The binder covered a surface on the DUF1858 domain-containing protein from Campylobacterota where leucines, prolines and a phenylalanine form a nonpolar patch, bordered by acidic side chains and exposed loop backbone. The starting design, a minibinder of 65 residues, laid its first helix across this patch. Its second helix rested on a neighboring, largely helical part of the target, and its third reached the edge of the patch.

Target sequence: MKEITLATTIADLLKNYEGMKDILIGINPKFKKLNNPVLRRTIAKLATVKQAAIVGGMDANDLLNQLRTAVGQEPLQTERSETDTKEYEPLPDWTKGAPKATLNANEILDNEGNPLAEANKTVRPLASGEILEIVSDFRPEPLIDEFTQKGHEVAVKEEKEDRFITLIRKA

Starting binder sequence: SLMTPDEQVRATFLIEMLGNRLKIAGSEEGMIALIELAMVADELTLKEFRRKVKAIERRYVDANN

Modelled complex:
Amino acid sequence: MKEITLATTIADLLKNYEGMKDILIGINPKFKKLNNPVLRRTIAKLATVKQAAIVGGMDANDLLNQLRTAVGQEPLQTERSETDTKEYEPLPDWTKGAPKATLNANEILDNEGNPLAEANKTVRPLASGEILEIVSDFRPEPLIDEFTQKGHEVAVKEEKEDRFITLIRKA
Amino acid sequence: SLMTPDEQVRATFLIEMLGNRLKIAGSEEGMIALIELAMVADELTLKEFRRKVKAIERRYVDANN
Repeated sequence: MKEITLATTIADLLKNYEGMKDILIGINPKFKKLNNPVLRRTIAKLATVKQAAIVGGMDANDLLNQLRTAVGQEPLQTERSETDTKEYEPLPDWTKGAPKATLNANEILDNEGNPLAEANKTVRPLASGEILEIVSDFRPEPLIDEFTQKGHEVAVKEEKEDRFITLIRKA
Repeated sequence: SLMTPDEQVRATFLIEMLGNRLKIAGSEEGMIALIELAMVADELTLKEFRRKVKAIERRYVDANN
């Protein structure tokens, strides 16, 4: 099991440790905002332990070691811990298929639209096995979550830091 | 919240967009500002939220270009 470090995201804490939300709130009441599920989803993926400490107005090592103690890990004596190795998963073979439709999420947002609503409209007429492609300069978690929960196959290509291709294969 | 569920999803996309731009720009101060904005998003309309997102982008992304 991975050790908690200053670089650990709040999302990873909440995923890996039961009761972590209540632990965080017990440490600093400012974290009560994690009771809002929309805020929890967005903030948790952004914020590391270090950044959460800064936002909460507390010492980063104090927050880190309170969290480690709460889950039975020894207090960290250094600011550096084990380096996370970046892993990527190979793309499934179906991602090689030509998309039937393409959307640009940045253009939709620039026109004050909702990329999720447009994606739903576009997927509805597709036949089983057909692919919707969505281009963006960010990783679009609401798209990934929605279509995965609906039972479609979803894969994301990170072509570069500011170019993400989300592929949705209609079930 | 002052946002509809549709508006909350749109706000989430805006946060993800600015967050990635701030990471690429290497702006720790910008990232803190975005987290603080996200923590008060339930007190804002989408229009107010979008305006504040643009202000952070101008200050911490555009200034670094």

Nothing here rests on a binding measurement: every structure and every effect was predicted. Each step applied one or more mutations to the working design, the best binder up to that point, and was judged against it.

## Step 1: D6E and R21K

The pair D6E and R21K, both in the first helix, was computed to be neutral, and the working design stayed as it was. Binder Glu6 kept the hydrogen bond and packing that Asp6 had made with target Asn114. Binder Arg21 had formed a salt bridge with target Asp137, which Lys21 hardly reached. Losing the bridge at no evident cost suggested that it was not essential.

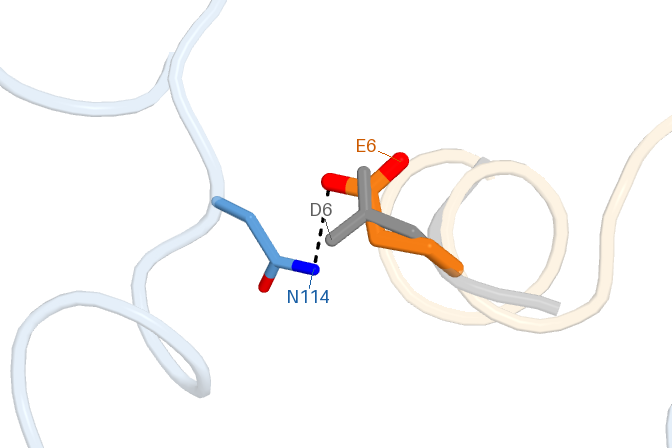
D6E beside target Asn114, with the old side chain in gray, the new one in orange and the target in blue. Each close-up shows one of several predicted models, with close polar atoms joined by dashes; the description keeps to bonds found in a majority of the models.

## Step 2: M17R

M17R, in the first helix, was computed to be favorable and entered the working design. Binder Met17 had touched only target Phe138. Arg17 kept that contact, also lay against target Leu109 and Asp137, hydrogen-bonded to the backbone of Asn106 and formed a salt bridge with Asp110. Arginine probably suited this border because its hydrocarbon stem could cover nonpolar surface while its charged tip reached the acidic rim.

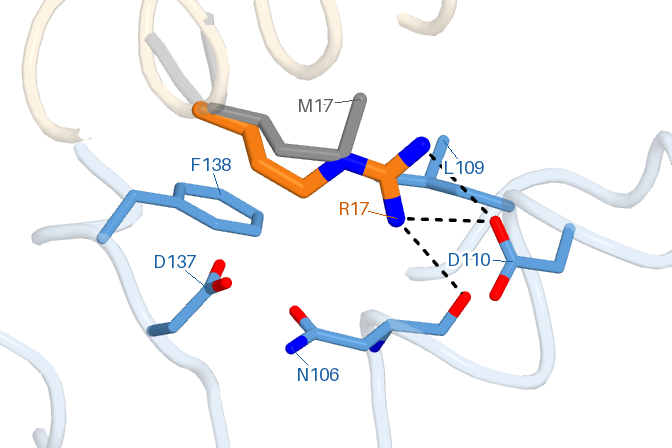
M17R among target Asn106, Leu109, Asp110, Asp137 and Phe138.

## Step 3: F13L

The computed effect of F13L was neutral, so the mutation was set aside. Binder Phe13, in the first helix, sat in the middle of the nonpolar patch against target Leu109, Pro115, Leu116, Phe138, Pro140, Pro142 and Leu143. Leucine reached all of these except Leu116. An aromatic ring was apparently not required when another sizable hydrophobic side chain took its place.

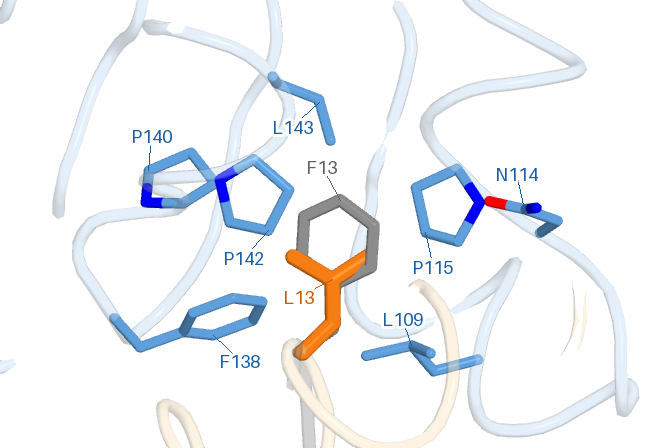
F13L with target Leu109, Pro115, Phe138, Pro140, Pro142 and Leu143.

## Step 4: F13Y, R17Y and L34M

Together, F13Y, R17Y and L34M were computed to be unfavorable and were discarded. Neither tyrosine held a stable contact with the target, so the interactions of binder Phe13 and Arg17 disappeared. Binder Asp6 and Val9 also let go of target Asn114 and Leu116, while Met34 in the second helix lay against target Leu46 as leucine had. The first helix seemed to have been unseated, though no single mutation could be blamed.

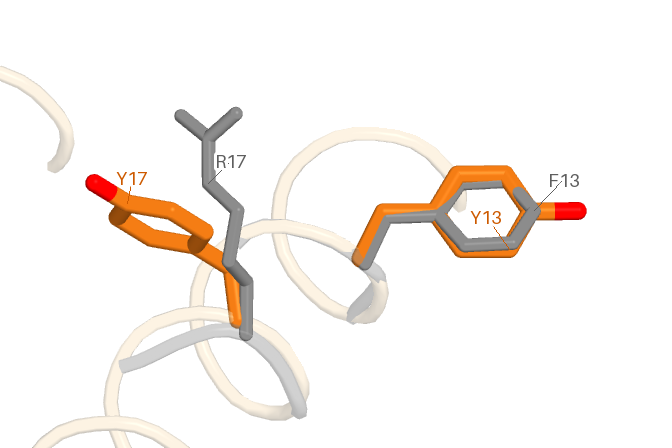
F13Y and R17Y, with the old binder laid onto the new pose and no target residue near enough to draw.

## Step 5: M39Y

M39Y, in the second helix, was computed to make no real difference and was not kept. Like methionine, binder Tyr39 rested against target Lys30, Lys33 and Ile43, with a hydrogen bond from its own backbone to Lys33. It added a hydrogen bond to the backbone of target Lys30 but lost contact with Val55, which may have been an even trade.

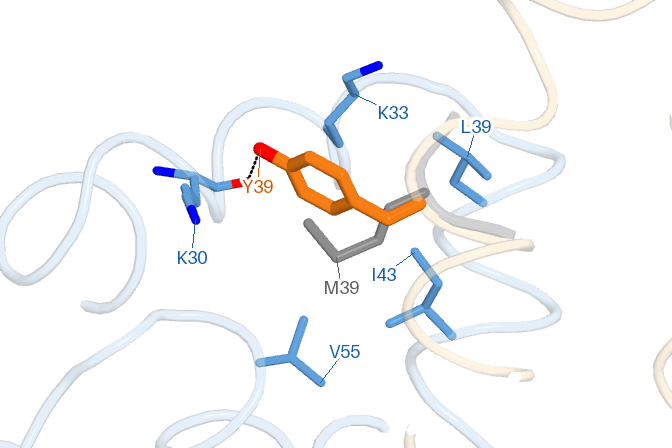
M39Y near target Lys30, Lys33, Ile43 and Val55.

## Step 6: R50K

For R50K, in the third helix, the computed result was neutral, and arginine stayed. Binder Arg50 had both leaned on target Glu112 and formed a salt bridge with it. Lys50 kept only the bridge, and binder Arg10 gained its own bridge to the same glutamate. Either positive side chain seemed adequate at this acidic edge.

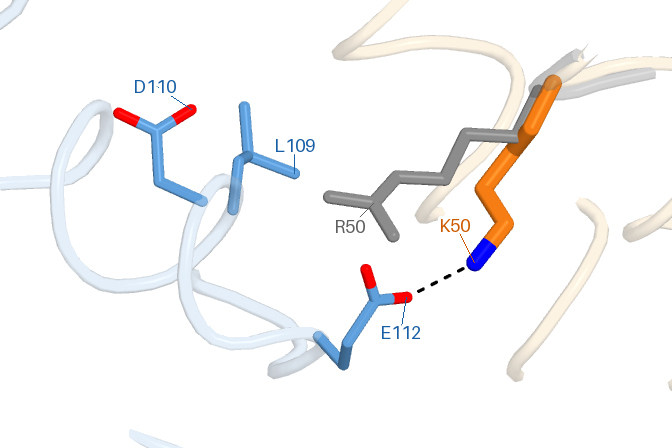
R50K beside target Leu109, Asp110 and Glu112.

## Step 7: V9T and M39E

Combining V9T with M39E was computed to be favorable, and both were carried forward. In the first helix, binder Thr9 lay against target Leu116 just as the similarly shaped valine had. Binder Glu39 gave up methionine's packing and backbone hydrogen bond, only grazing target Lys33 and Val55.

The contacts did not explain the gain. A negative charge near target Lys30 and Lys33 might have helped, since opposite charges attract without touching, but neither mutation was tested alone.

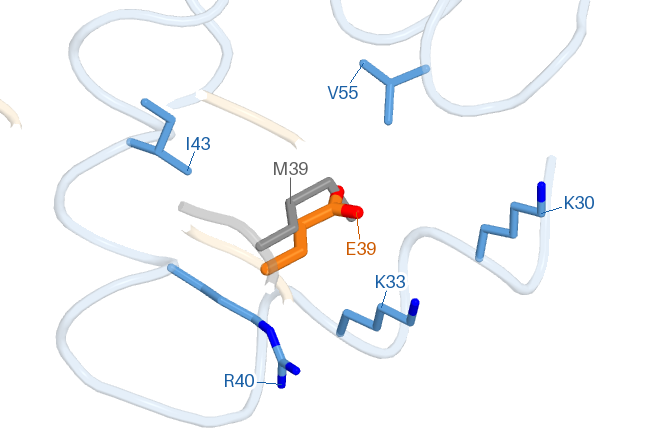
M39E with target Lys30, Lys33, Arg40, Ile43 and Val55.

## Step 8: I24R

I24R, late in the first helix, was computed to be unfavorable and was dropped. Binder Ile24 had rested against target Glu161 and Asp162. Arginine preserved both contacts and added a salt bridge to Asp162, so the contacts alone would have suggested a gain. Perhaps the bridge did not repay the cost of restraining a flexible side chain and stripping water from the charges.

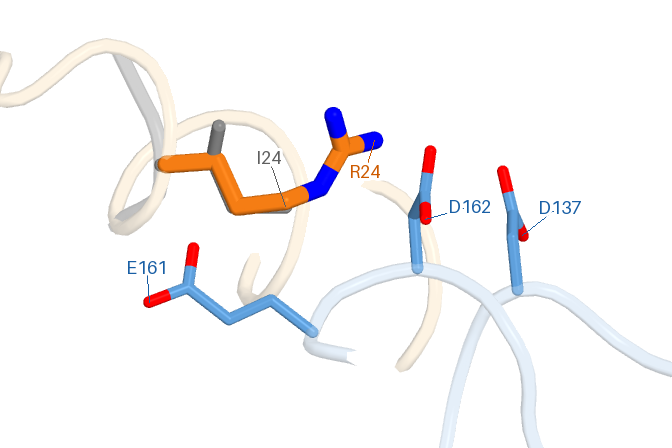
I24R beside target Asp137, Glu161 and Asp162.

## Step 9: R10M, I24L and L34A

The set R10M, I24L and L34A was computed to be unfavorable, leaving the working design unchanged. In the first helix, binder Met10 stayed against target Gly113 and Asn114 and reached Leu109, but lacked arginine's hydrogen bond to the Glu112 backbone. Binder Leu24 kept isoleucine's contacts, and Ala34 brushed target Leu46 where Leu34 had by now no lasting contact.

Elsewhere, binder Asp6 lost target Asn114, and binder Arg50 lost its salt bridge to target Glu112. This thinning of polar contacts may have mattered, but it could not be traced to one mutation.

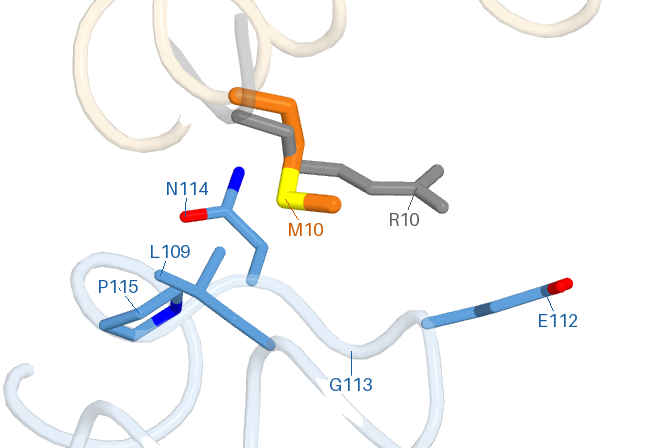
R10M with target Leu109, Glu112, Gly113 and Asn114.

## Step 10: N20Q and A38M

N20Q with A38M was computed to be neutral, and the pair was not adopted. Binder Asn20, in the first helix, had hydrogen-bonded to the backbones of target Asp137 and Glu161 and touched Phe138. Glutamine lost the Asp137 bond but reached target Phe164. In the second helix, binder Met38 added target Leu39 to alanine's contact with Ile43. The backbone of binder Glu39 gained a hydrogen bond to target Lys33, while binder Ile15 left target Thr42. Gains and losses appeared to balance.

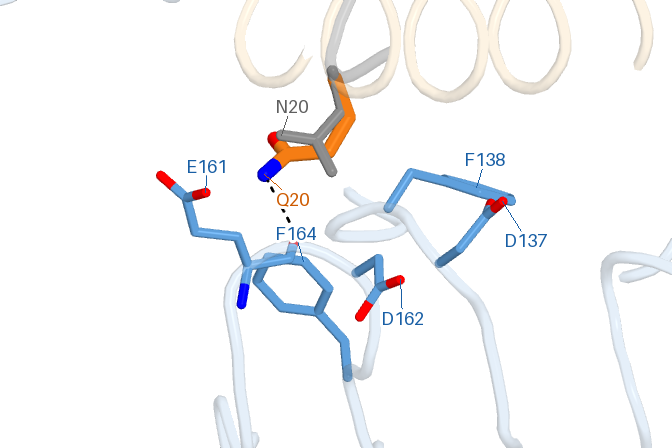
N20Q among target Asp137, Phe138, Glu161 and Phe164.

## Step 11: N20Q

On its own, N20Q was also computed to be neutral, and asparagine remained. Binder Gln20 again exchanged the hydrogen bond to the target Asp137 backbone for packing against Phe164, while holding on to Phe138 and Glu161. Either amide seemed to suit these loops, and comparison with the previous step implied that A38M had contributed little there.

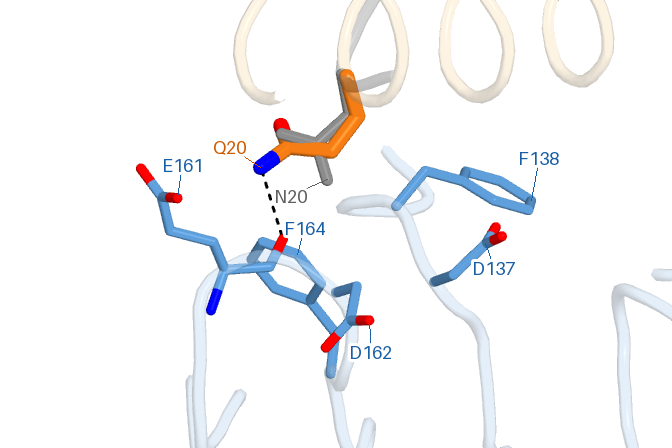
N20Q with target Asp137, Phe138, Glu161, Asp162 and Phe164.

## Step 12: F13W and R50I

F13W and R50I together were computed to be strongly unfavorable and were rejected. Binder Trp13 kept all of phenylalanine's partners and added a hydrogen bond to target Asn114. However, Ile50 lost the packing and salt bridge with target Glu112, and although binder Arg10 now leaned on that glutamate, binder Asp6 and Thr9 came away from target Asn114 and Leu116. The larger ring may have lifted the start of the helix, the lost charge may have been costly, or both.

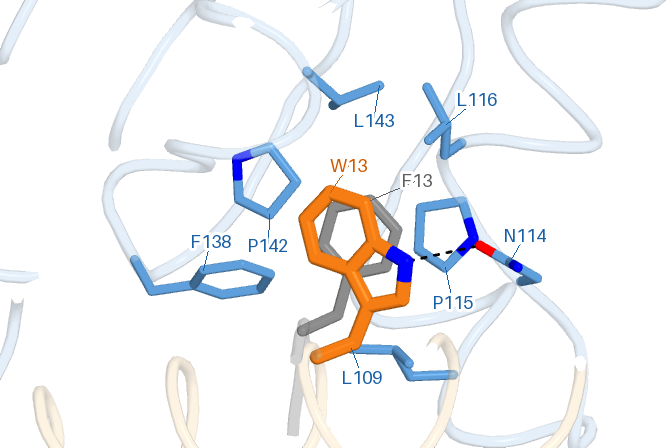
F13W amid target Leu109, Asn114, Pro115, Leu116, Phe138, Pro142 and Leu143.

## Step 13: T9V and N20S

Pairing the reversion T9V with N20S was computed to be unfavorable, so the binder kept Thr9 and Asn20. Valine touched target Leu116 as threonine had. Binder Ser20 still met target Phe138 and the Asp137 backbone, but lost the bond to the Glu161 backbone that both amides had made. Serine was possibly too short to span the two loops, although removing threonine could also have been responsible.

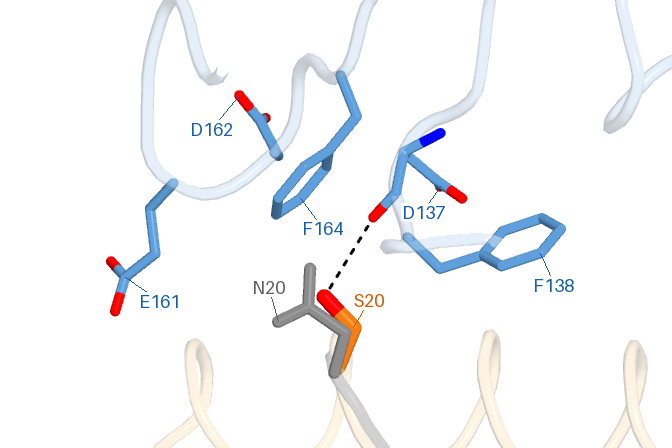
N20S near target Asp137, Phe138 and Glu161.

## Step 14: R17E, R21K and L34Q

The computed effect of R17E, R21K and L34Q was strongly unfavorable, and none was retained. Binder Glu17 touched target Phe138 and hydrogen-bonded to Asn106, but lost the Asp110 salt bridge and put a negative charge beside Asp137. Binder Lys21 scarcely reached that aspartate, Gln34 met target Ile43, and binder Ile15 lost target Thr42. Since R21K had been tolerated in step 1, charge reversal at binder position 17 was the likeliest cause, though it was not isolated.

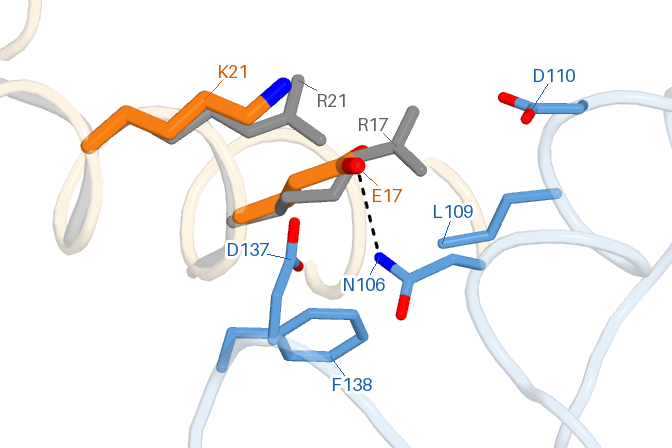
R17E and R21K with target Asn106, Asp110, Asp137 and Phe138.

## Step 15: M31L

M31L, in the second helix, was computed to be neutral and did not replace the working design. Binder Met31 had rested against target Gln51, whereas leucine only skimmed Gln51 and Leu46. The backbone of binder Glu39 gained a hydrogen bond to target Lys33. Methionine's packing here appeared to count for little.

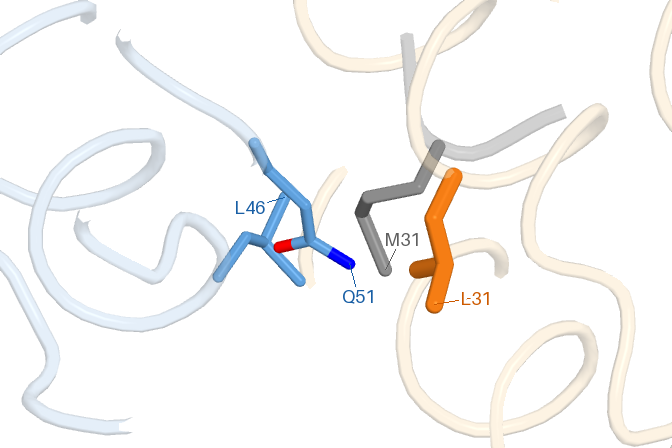
M31L beside target Leu46 and Gln51.

## Step 16: R10Q, M31L and A38M

Applied together, R10Q, M31L and A38M were computed to be favorable, and all three joined the working design. Binder Gln10 stayed against target Gly113 and Asn114 without arginine's bond to the Glu112 backbone. Binder Leu31 had no lasting target contact, and Met38 traded alanine's packing on target Ile43 for glancing contact with Thr42 and Leu46. Binder Arg50 gained a hydrogen bond to the target Leu109 backbone, while binder Glu28 and Ile32 lost target Gln51.

With mostly losses on view, the contacts offered no clear explanation. The earlier neutral results involving M31L and A38M pointed toward R10Q or an effect of the combination, but R10Q was never tried alone.

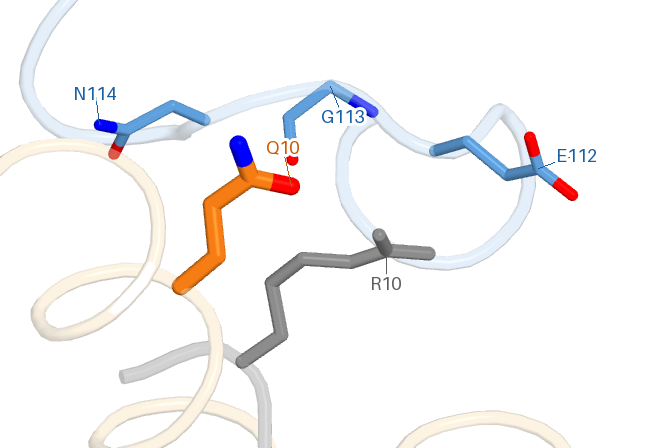
R10Q beside target Glu112, Gly113 and Asn114.

## Step 17: F13Y, R17M and E28H

F13Y, R17M and E28H were computed to be strongly unfavorable as a group and were discarded. This time binder Tyr13 stayed in the nonpolar patch and hydrogen-bonded to the target Leu143 backbone. In the second helix, His28 reached target Ile54, where glutamate had held no stable contact. Binder Met17 kept only target Phe138 from arginine's network. Undoing step 2 plausibly explained part of the decline, and burying tyrosine's hydroxyl might have added to it.

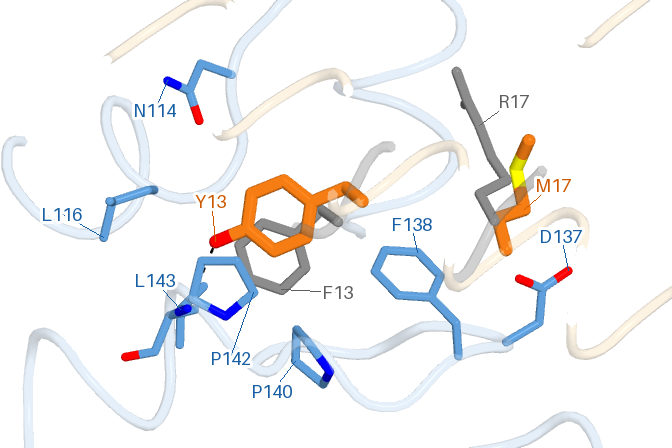
F13Y and R17M with target Leu116, Asp137, Phe138, Pro140, Pro142 and Leu143.

## Step 18: F13A and R50K

F13A with R50K was computed to be strongly unfavorable and was not kept. The binder could no longer be placed reliably on the target, so no new contacts could be read. Before the change, binder Phe13 had filled the nonpolar patch, and Arg50 had engaged target Leu109 and Glu112. Because R50K alone had been neutral in an earlier design, the probable cause was shrinking the central side chain to a methyl group.

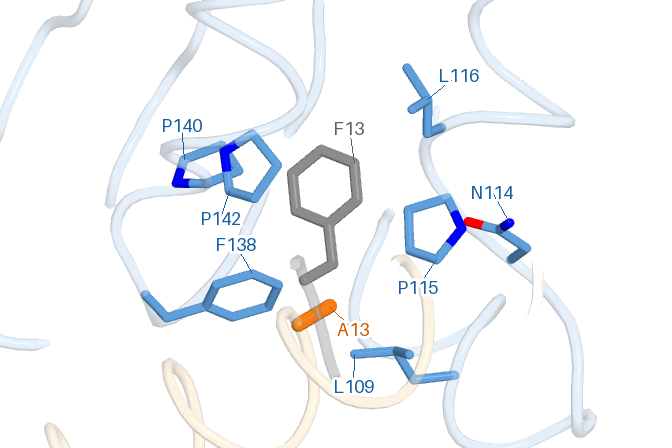
F13A with target Leu109, Pro115, Leu116, Phe138, Pro140 and Pro142.

## Step 19: R17M and R21L

For R17M plus R21L, the computed outcome was strongly unfavorable, and both arginines stayed. Binder Met17 again touched only target Phe138, and Leu21 made just a faint contact with target Asp137. The salt bridges to target Asp110 and Asp137 were thus both gone. Steps 1 and 2 suggested that Arg17 was the greater loss, although removing the charge at binder position 21 was never tested separately.

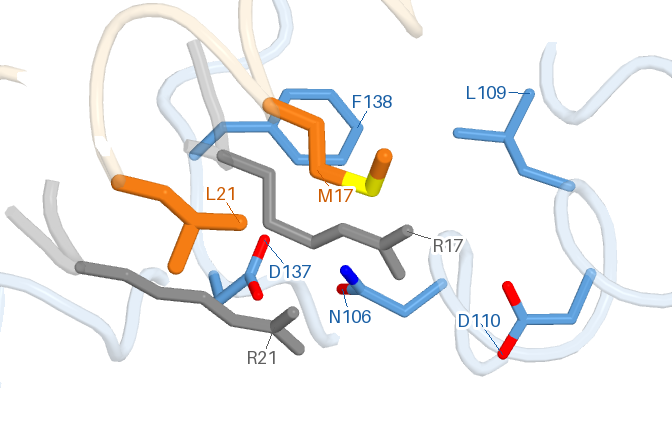
R17M and R21L near target Asn106, Leu109, Asp110, Asp137 and Phe138.

## The resulting design and what the target prefers

The best design overall was the one from step 16, which carried V9T, R10Q, M17R, M31L, A38M and M39E. It was computed to be far more favorable than the starting binder, and its interface was predicted with confidence.

Final binder sequence: SLMTPDEQTQATFLIERLGNRLKIAGSEEGLIALIELMEVADELTLKEFRRKVKAIERRYVDANN

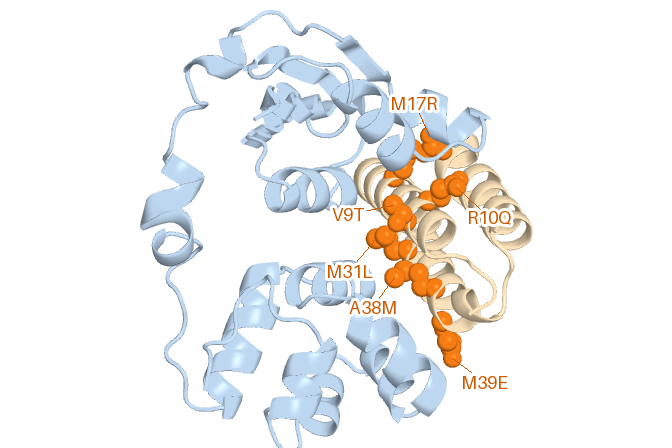
The whole final complex, with the target in pale blue, the binder in pale orange and the side chains that differ from the start as orange spheres.

The predictions favored an interface carried by the binder's first helix, above all by positions 13 and 17. Position 13 called for a sizable hydrophobic side chain, phenylalanine or leucine, on the patch around target Pro115, Phe138 and Pro142. Position 17 did best with arginine, which covered the patch's edge and reached target Asp110. Every variant with alanine, tyrosine or tryptophan at 13, or with Arg17 replaced, fared worse, though each carried other mutations too.

Around this core, the predictions supported an amide at binder position 20 to bond with the target's loop backbone, and isoleucine over arginine at 24. Positive side chains at binder positions 21 and 50 faced target Asp137 and Glu112. Lysine was tolerated at both, whereas nonpolar replacements appeared only in strongly unfavorable combinations. Binder Asp6, Thr9 and Gln10 covered the target stretch from Gly113 to Leu116, and the unmutated binder Glu16 bonded to the target Glu141 backbone.

The second helix appeared to matter less, ending with only binder Ile35 steadily against target Val55, and added contacts did not by themselves bring a predicted gain. The predictions favored keeping the nonpolar patch snugly filled and meeting its acidic rim with arginine at binder position 17, while avoiding a cavity at the center or a negative charge beside target Asp137.